Designing an antibody Fv against Rhizobium ClpS

The target was the ATP-dependent Clp protease adapter protein ClpS from Rhizobium: MGSKDGALKPKTATKPRLKRPRLYKVILVNDDYTPREFVILVLRAVFRMSEETGYRVMMTAHKLGTCVVVVCARDIAETKASEATDLAKDAGFPLMFTTEPEE

The starting Fv (residues prefixed H: or L: and numbered sequentially along each chain, with target residues unprefixed): VH: DVQLVESGGGLVQPGGSRKLSCSASGFTIRTKFMHWVRQAPEKGLEWVAYIIPYEPETYYADTVKGRFTISRDDPKNTLFLQMTSLRSEDTAMYYCVRNENGEEGGAFAFWGQGTTLTVSS VL: DIVMTQATSSVPVTPGESVSISCRSSKSLYESDGNTFVYWFLQRPGQSPQLLIYRASNRASGVPDRFSGSGSGTAFTLTISRLEAEDVGVYYCMQYNFMSATFGAGTKLELK

In silico complex, binder last:
């Protein structure tokens, strides 16, 4: 089961934004070091997922390298990604959540 | 100068309730993994419960689930253990415990001096 | 649930000797980067427990280098070289999987 260190890059915006606020994805990035139980703990605690949903998100990231966790307003997405990444850093794991715009 | 000071122990009758407190200083409790660990007289250590940093998620040992609640008051920098339906088996010294953060990731790195709960008729 | 077993409850010791304390888990424990989430504590008489070893083999801050930890899978060992009188007390192993923690029953080192 491979490690993916890449985060999804934000798209280069070449077209005008619509009147609605731009939404952002929060993305879980797979790594080979963080225990699956801890990944699920973070998804439950920060993103309020059920244990079942957390397992599915974790397994998707494991299989595909990344998984979209939630789509929301930019400030909320950045705050949640930072909180989740900081929780992992505090526990001593390299688990990472990134953000990018939703098209 | 991390300090953890437990209080609120004492004598309680079976079936009773008690709330333990742990005052923290030298750090911000909201940012740390915090635990309660107990030790019955002349016996080993038993993990009881913990609460994670920031958005609180809580976890409990099977022996206390449904009876005990861990919580914290972030403005007062204080951890709590609310205990109900107390049994004689809950008689123990109760320790407030904190993880060390980061790559030096020493779980259970800081311990208070403990407070004694006695559940007896 | 993971059970941590310290089969030996007491070991009589003499200062200067080397001592090993064993701990077994009921199932294979998760490893990250060669580190297993097993922890060792010393409780000296009348004191709170003190963390000695984290993640199987890493010494906690301020712990002398005569203490070392090793092991993986289901078998873990704490070794004390050139034991000092102040090292007497009860040694506990613990697993911690960030959902729960489980302690062994303890191994007491006591002077002969």
């Amino acid at each position: 089961m491979g490690s993916k260190d890449g985060a999804l890059k934000p798209k280069t915006a070449t077209k005008p934004r619509l009147k609605r606020p731009r939404l952002y994805k929060v993305i879980l990035v797979n790594d080979d070091y963080t225990p699956r139980e801890f990944v699920i703990l973070v998804l439950r605690a920060v993103f309020r997922m059920s244990e079942e949903t957390g397992y599915r998100v974790m397994m998707t990231a494991h299989k595909l390298g990344t998984c979209v966790v939630v789509v929301c307003a930019r400030d909320i997405a950045e705050t949640k990604a930072s909180e989740a990444t900081d929780l992992a850093k505090d526990a001593g794991f390299p688990l990472m959540f990134t953000t990018e715009p939703e098209e | 100068d991390v300090q953890l000071v437990e209080s609120g122990g004492g004598l309680v009758q079976p079936g009773g309730s008690r709330k333990l407190s742990c005052s923290a200083s030298g750090f911000t409790i909201r940012t740390k993994f915090m635990h309660w660990v107990r030790q019955a007289p002349e016996k080993g250590l038993e993990w009881v419960a913990y609460i994670i940093p920031y958005e609180p998620e809580t976890y409990y040992a099977d022996t206390v689930k449904g009876r005990f609640t861990i919580s914290r008051d972030d403005p007062k920098n204080t951890l709590f253990l609310q205990m109900t339906s107390l049994r004689s088996e809950d008689t123990a010294m109760y320790y407030c415990v904190r993880n060390e953060n980061g790559e030096e990731g020493g779980a259970f790195a800081f311990w208070g001096q403990g407070t004694t709960l006695t559940v007896s008729s | 649930d993971i059970v941590m077993t310290q089969a030996t409850s007491s070991v009589p010791v003499t200062p200067g000797e080397s001592v090993s304390i064993s701990c077994r888990s009921s199932k294979s424990l998760y490893e990250s980067d060669g580190n297993t989430f097993v922890y060792w504590f010393l409780q000296r008489p009348g004191q709170s427990p003190q963390l000695l070893i984290y993640r199987a083999s890493n010494r906690a801050s301020g712990v002398p280098d005569r203490f070392s930890g090793s092991g993986s899978g289901t078998a873990f060992t704490l070794t004390i070289s050139r034991l000092e009188a102040e090292d007497v007390g009860v040694y506990y192993c613990m697993q911690y999987n960030f959902m729960s923690a489980t302690f062994g029953a303890g191994t007491k080192l006591e002077l002969k």

Nothing was tested at the bench, so all structures and effects on binding are predictions.

1. With H:Asn101Ala in CDR-H3 and L:Val38Leu in CDR-L1, predicted affinity increased sharply. The starting Fv could not be placed reliably on ClpS, but this variant could, with H:Ala101 resting against the helical residue Asp90. L:Leu38 made no lasting target contact, so any contribution was probably indirect. Both mutations were kept in the template, the best design so far.

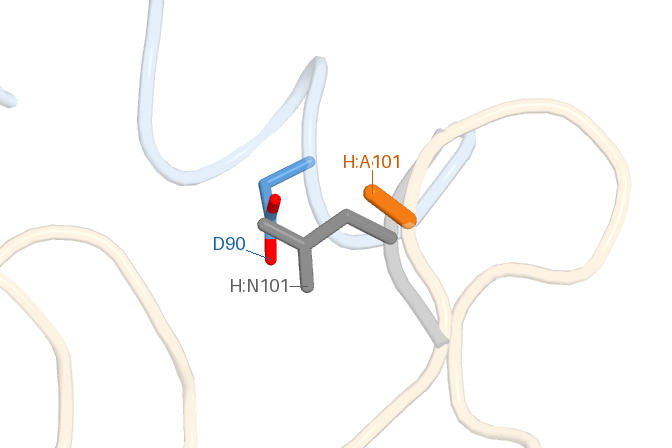
H:Asn101Ala beside Asp90, with the old side chain gray, the new one orange and target residues blue. Only one of the repeated predictions is pictured each time, with dashes for its possible hydrogen bonds; a bond that most other predictions lack is treated as absent in the text.

2. A variant carrying H:Gly102Leu, L:Asp33Glu, L:Arg55Glu and L:Phe98Tyr was predicted to bind worse than the template. L:Tyr98 kept Phe38 and Phe93 but exchanged Ala91 for Leu41, while L:Glu55 hydrogen-bonded to Tyr33 instead of Ala91. L:Glu33 moved from Tyr33 and Pro35 to Asp32, and H:102 lost its backbone bond to Asp90. Despite new CDR-H2 contacts, the H:Arg30 salt bridge to Glu83 broke and H:Phe33 left Leu87 and Ala91, suggesting a less favorable seating.

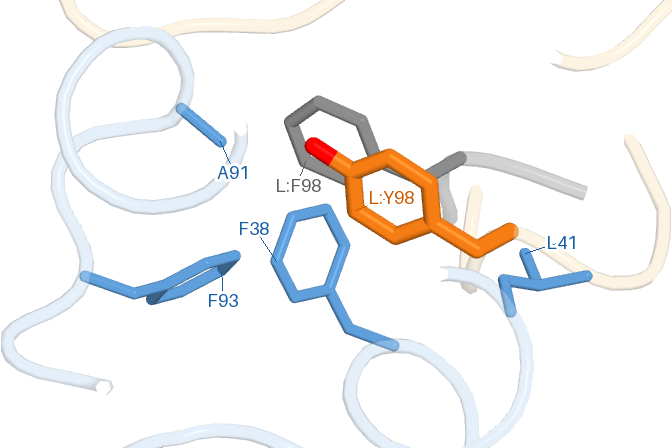
L:Phe98Tyr with Phe38, Leu41, Ala91 and Phe93.

3. Combining H:Arg30Leu, L:Glu31Asp and L:Phe98Lys greatly decreased predicted affinity, and the binding mode became uncertain. Leucine could not replace the salt bridge to Glu83, and aspartate retained the negative charge that had lain near Glu37. Lysine put a charge where L:Phe98 had nestled among Phe38, Ala91 and Phe93, a likely penalty on such a nonpolar patch.

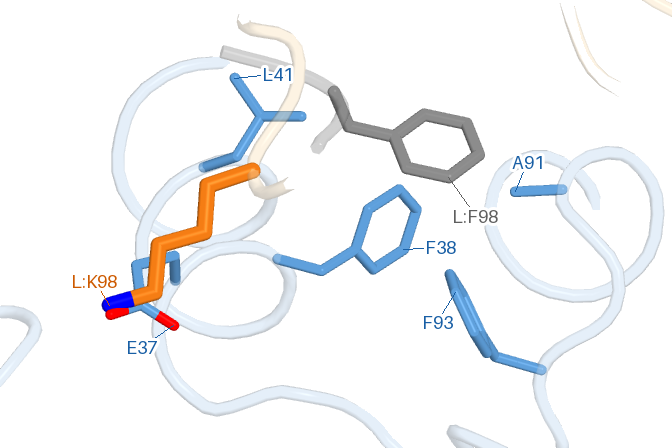
L:Phe98Lys laid onto the template's pose, with Glu37, Phe38, Leu41, Ala91 and Phe93.

4. Predicted affinity decreased with H:Gly102Pro, L:Glu31His, L:Asp33Asn and L:Met99Lys. L:His31 removed the like charge near Glu37, and L:Asn33 gained a hydrogen bond to the Tyr33 backbone. However, L:Lys99 gave up methionine's hydrophobic contact with Leu41, and H:Pro102 leaned on Gly92 instead of bonding to Asp90. The H:Arg30 salt bridge went too, and these losses may have outweighed the gains.

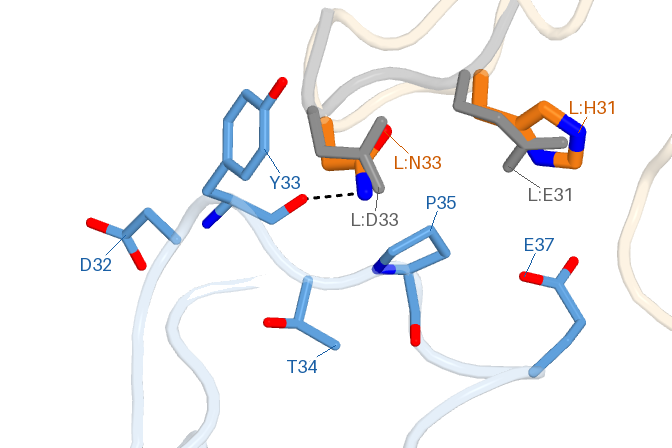
L:Asp33Asn and L:Glu31His with Asp32, Tyr33, Thr34, Pro35 and Glu37.

5. H:Lys32Arg, H:Glu55Lys and H:Ala101His together were predicted to bind much worse, leaving no dependable model of the complex. H:Glu55 had paired with Lys80 while lying near Glu83, so reversing its charge could have swapped one repulsion for another. The other mutations added bulk around Asp90, where H:Lys32 had made a salt bridge and H:Ala101 had fitted alongside.

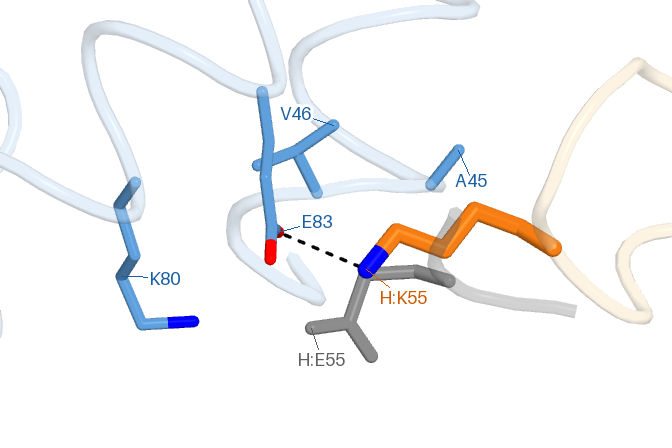
H:Glu55Lys with Ala45, Val46, Lys80 and Glu83.

6. The next variant, with H:Tyr59Lys, H:Gly105Met and L:Phe37Met, showed a steep decrease in predicted affinity and could not be positioned with confidence. It removed two aromatic rings from nonpolar sites: H:Tyr59 had covered Leu41, and L:Phe37 had met the loop residues Pro35 and Phe93. Methionine may also have crowded the spot where H:Gly105 skimmed Asp90, Ala91 and Gly92.

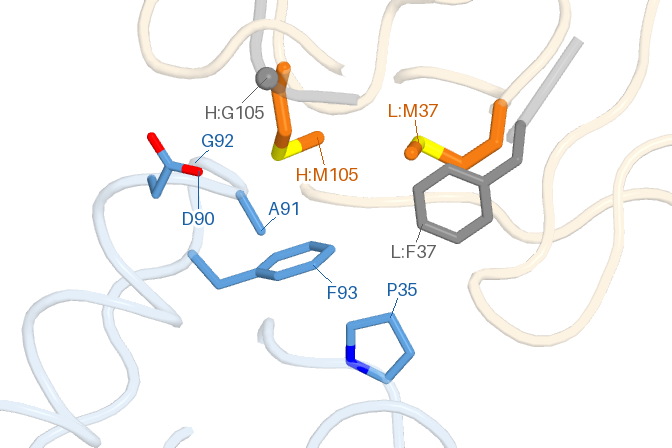
H:Gly105Met and L:Phe37Met with Pro35, Asp90, Ala91, Gly92 and Phe93.

7. Introducing H:Lys32Tyr, H:Phe33Arg, L:Asp33Arg and L:Phe98Leu gave a design predicted to bind far worse, with no clear orientation on ClpS. H:Phe33 and L:Phe98 had shared Phe38 and Ala91, so making one charged and the other smaller plausibly dismantled a hydrophobic core. Tyrosine also removed the charge paired with Asp90, while L:Arg33 put a long side chain where aspartate had met Tyr33 and Pro35.

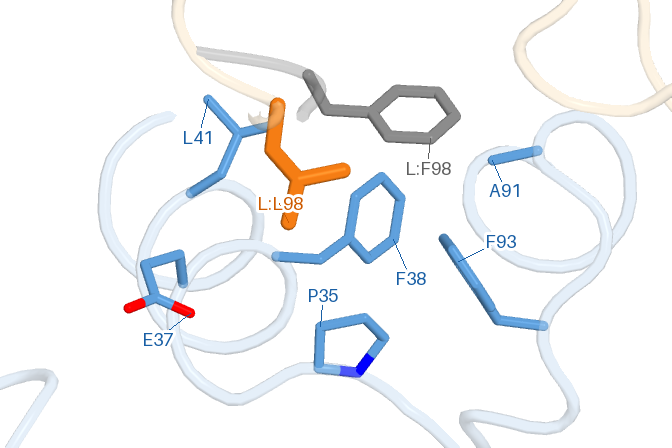
L:Phe98Leu laid onto the template's pose, with Pro35, Glu37, Phe38, Leu41, Ala91 and Phe93.

8. H:Arg30Ile with H:Tyr59Gly was predicted to bind much worse, and no reliable pose emerged. Isoleucine offered no charge to Glu83, and glycine had no side chain to lay against Leu41. Either loss could have been responsible.

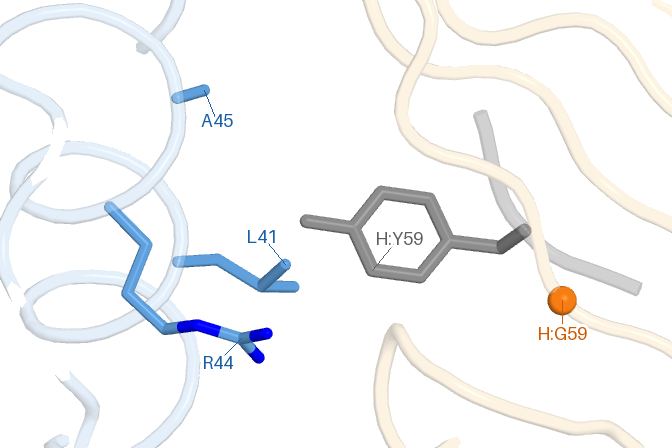
H:Tyr59Gly with Leu41, Arg44 and Ala45.

9. For H:Gly105Arg plus L:Arg55Tyr, predicted affinity decreased heavily and the placement was again uncertain. L:Arg55 had hydrogen-bonded to the Ala91 backbone, a reach that tyrosine might not match. As in variant 6, H:105 received a long side chain, hinting that there was little room beside this helix end.

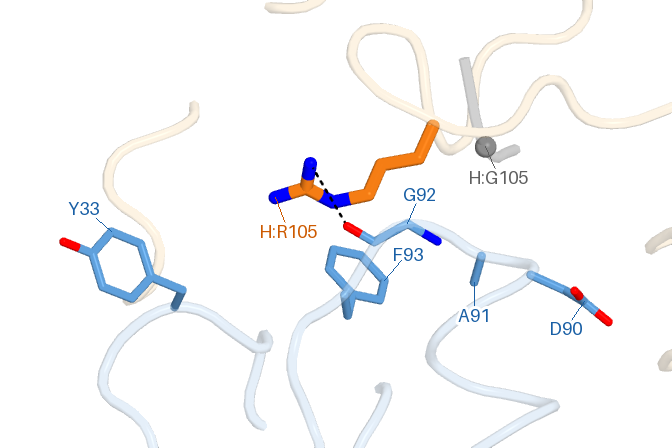
H:Gly105Arg with Tyr33, Asp90, Ala91, Gly92 and Phe93.

10. The mutations H:Phe33Tyr, H:Ala101Thr and L:Asn35Gly brought a large decrease in predicted affinity. H:Tyr33 gained a hydrogen bond to the Leu87 backbone but no longer touched Phe38. H:Thr101 still met Asp90, yet the H:Lys32 salt bridge to that residue disappeared. L:Gly35 lost its bond to the Tyr33 backbone, and H:Ile52 left Ala45. The new hydrogen bond apparently could not make up for all this.

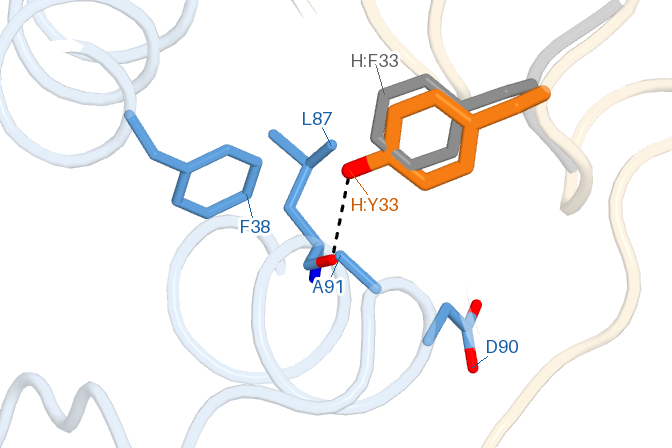
H:Phe33Tyr with Phe38, Leu87, Asp90 and Ala91.

11. A design with H:Tyr54Lys and L:Asn35Met was predicted to bind far worse. The H:Tyr54 ring had lain across Glu83, Asp86 and Leu87, whereas lysine merely grazed Asp86 and Asp90. L:Met35 lost the hydrogen bond to Tyr33, and both CDR-H1 salt bridges broke. Even on this acidic helix, a broad ring seemed more useful at H:54 than a positive charge.

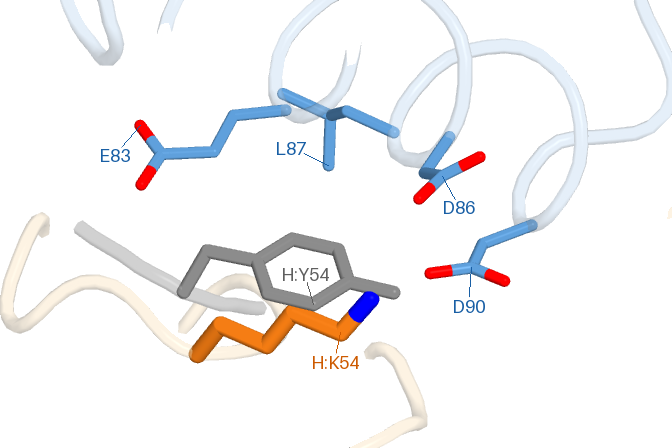
H:Tyr54Lys with Glu83, Asp86, Leu87 and Asp90.

12. Pairing H:Tyr59Asp with L:Asn35Arg decreased predicted affinity. L:Arg35 found the Gly92 backbone in place of Tyr33, but H:Asp59 made no persistent contact and H:Ile52 slipped off Ala45. A short, charged side chain was probably a poor partner for Leu41, consistent with the earlier replacements of H:Tyr59.

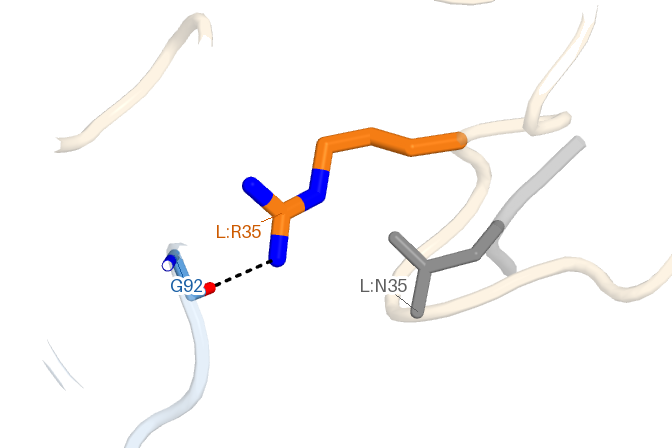
L:Asn35Arg near Gly92, with the template laid onto the variant's pose.

13. With H:Gly102Trp, H:Gly106Tyr, L:Asn35Phe and L:Phe37Leu, the Fv was predicted to bind much worse and had no well-defined position. Large rings replaced glycines that had bonded to Asp90 and brushed Ala91, possibly crowding CDR-H3. In CDR-L1, phenylalanine could not reproduce asparagine's hydrogen bond to Tyr33, and leucine offered less surface to Pro35 and Phe93.

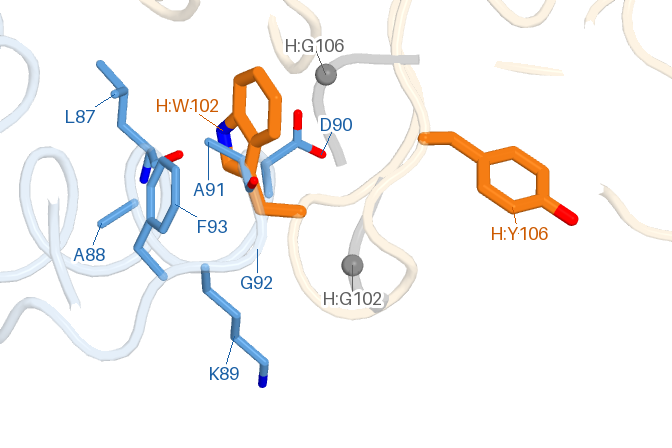
H:Gly102Trp and H:Gly106Tyr laid onto the template's pose, with the target stretch from Leu87 to Phe93.

14. H:Ile52Leu, H:Glu55Tyr, H:Gly102Val and L:Asp33Asn together increased predicted affinity. H:Tyr55 gave up the Lys80 salt bridge but replaced the repulsion from Glu83 with a hydrogen bond, settling against Val46 and Leu87. H:Leu52 moved from Ala45 to Leu41 and Leu87, L:Asn33 bonded to the Tyr33 backbone, and H:Phe33 gained a backbone hydrogen bond to Asp90. H:Val102 had no stable contact, so glycine's bond there was evidently dispensable. Better CDR-H2 packing was a plausible explanation, though no mutation was tested alone. All four entered the template.

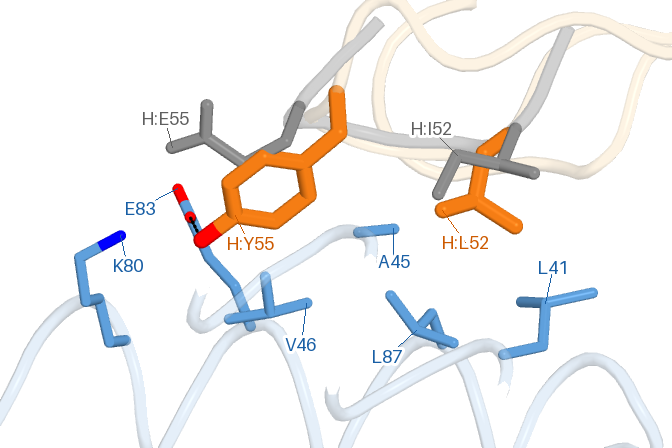
H:Glu55Tyr and H:Ile52Leu with Leu41, Ala45, Val46, Lys80, Glu83 and Leu87.

15. Adding H:Ile29Phe and H:Glu100Gly to the new template sharply decreased predicted affinity. Local contacts did not explain this, since H:29 stayed off the target and H:100 only brushed Asp90, before and after. The loops may have shifted: H:Glu57 and H:Tyr59 engaged Arg44, while H:Pro53 and H:Tyr55 left Leu87 and H:Arg30 lost Glu83.

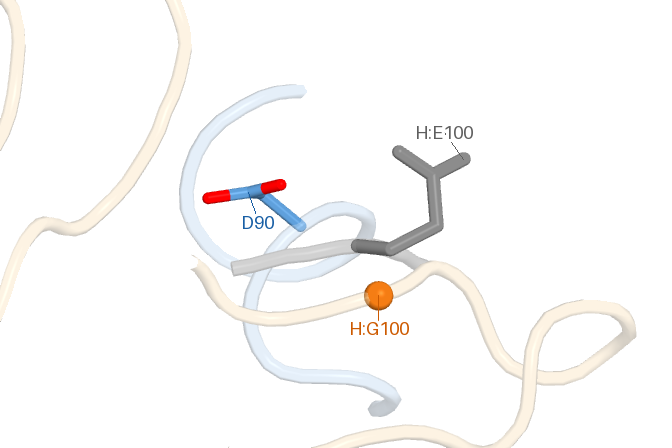
H:Glu100Gly beside Asp90.

16. L:Glu31Tyr with L:Asn35Gln left predicted affinity essentially unchanged. L:Tyr31 made firmer contact with Pro35, and L:Met99 gained Leu41, but L:Gln35 gave up asparagine's hydrogen bond and packing with Tyr33. Gains and losses may have cancelled, and the template stayed as it was.

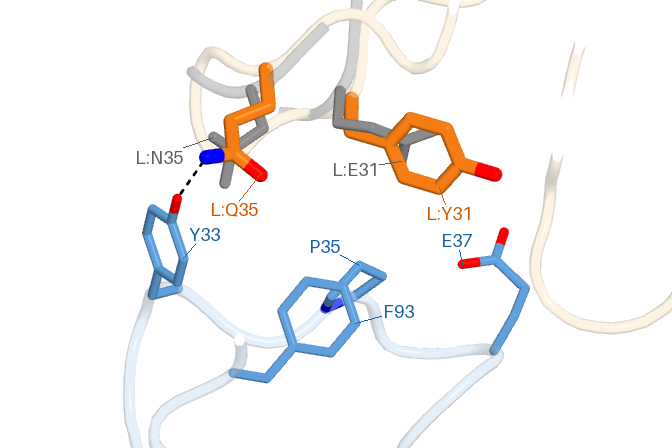
L:Glu31Tyr and L:Asn35Gln with Tyr33, Pro35, Glu37 and Phe93.

17. The variant with H:Tyr59Phe, H:Glu100Tyr and H:Glu104Gly was predicted to bind better. H:Phe59 kept the Leu41 contact, suggesting that the ring mattered more than the hydroxyl, and H:Tyr100 still only grazed Asp90. Where glutamate had made no lasting contact, H:Gly104 formed a backbone-to-backbone hydrogen bond with Gly92. H:Gly106 did likewise with Ala91, and H:Ala101 met Asp90, although H:Leu52 left Leu41. Shedding two negative charges and gaining flexibility may have let CDR-H3 settle closer. This became the template.

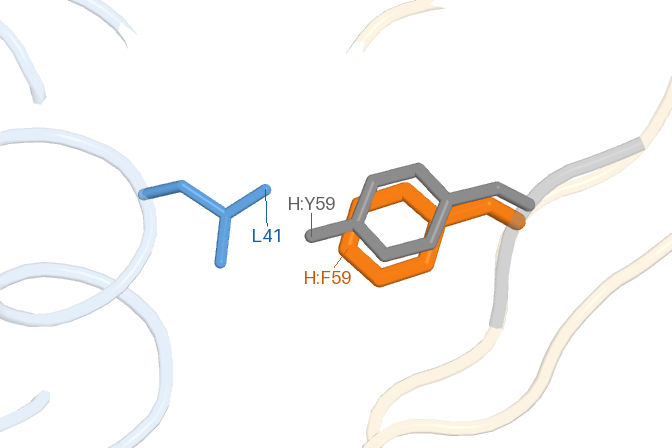
H:Tyr59Phe beside Leu41.

18. Predicted affinity decreased markedly with H:Leu52Ile, H:Tyr55Gly and L:Met99Thr. H:Ile52 retained Leu87 and added Ala45, but H:Gly55 lost all of tyrosine's contacts with Val46, Glu83 and Leu87. L:Thr99 only skimmed Glu37, where methionine had also reached Phe38 and Leu41. The two shortened side chains were the likeliest causes.

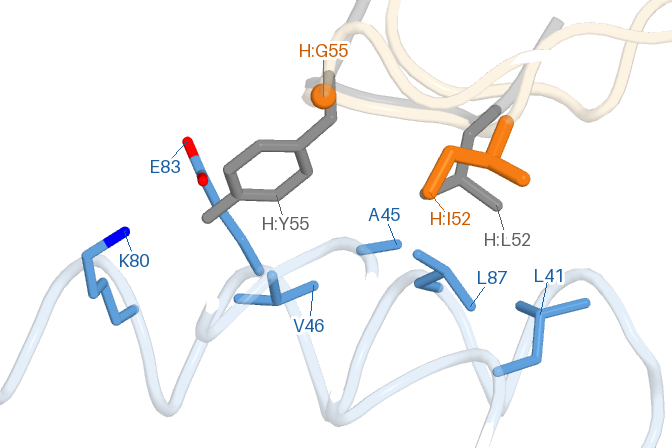
H:Tyr55Gly and H:Leu52Ile with Leu41, Ala45, Val46, Lys80, Glu83 and Leu87.

Variant 17 was the best design overall, with a confidently modelled interface and much higher predicted affinity than the starting Fv. It carried the mutations of variants 1, 14 and 17: VH: DVQLVESGGGLVQPGGSRKLSCSASGFTIRTKFMHWVRQAPEKGLEWVAYILPYYPETFYADTVKGRFTISRDDPKNTLFLQMTSLRSEDTAMYYCVRNYAVEGGGAFAFWGQGTTLTVSS VL: DIVMTQATSSVPVTPGESVSISCRSSKSLYESNGNTFLYWFLQRPGQSPQLLIYRASNRASGVPDRFSGSGSGTAFTLTISRLEAEDVGVYYCMQYNFMSATFGAGTKLELK

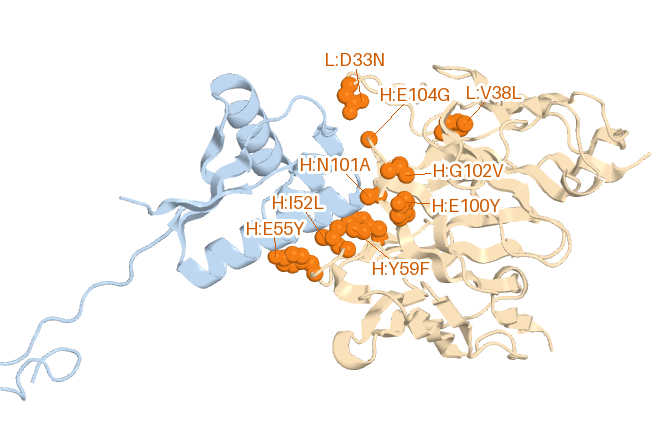
The final complex, with ClpS pale blue, the Fv pale orange and side chains that differ from the start as orange spheres.

Because mutations always came in groups, the preferences at single positions are inferences. The predictions favored a hydrophobic center covering Phe38, Leu41, Leu87, Ala91 and Phe93. That meant phenylalanines at H:33, H:59, L:37 and L:98, supported by H:Leu52, H:Pro53 and the long, nonpolar L:Met99.

Along the acidic helix, they favored positive charges at H:Arg30 and H:Lys32, paired with Glu83 and Asp90. Tyrosines suited H:54 and H:55, where they could both pack and hydrogen-bond to Asp86 and Glu83, respectively. In CDR-H3, the preference was for small residues close to the helix end: alanine at H:101 and glycines at H:104 to H:106, allowing backbone bonds to Ala91 and Gly92. Asparagines at L:33 and L:35 supplied hydrogen bonds to Tyr33, although the latter could be traded for other contacts.

The predictions argued against putting charges in the hydrophobic center, shrinking the side chains at H:55, H:59 or L:99, and adding bulk at H:101, H:105 or H:106. They also disfavored disturbing the CDR-H1 salt bridges, since every variant that lost one was predicted to bind worse, even when it gained contacts elsewhere.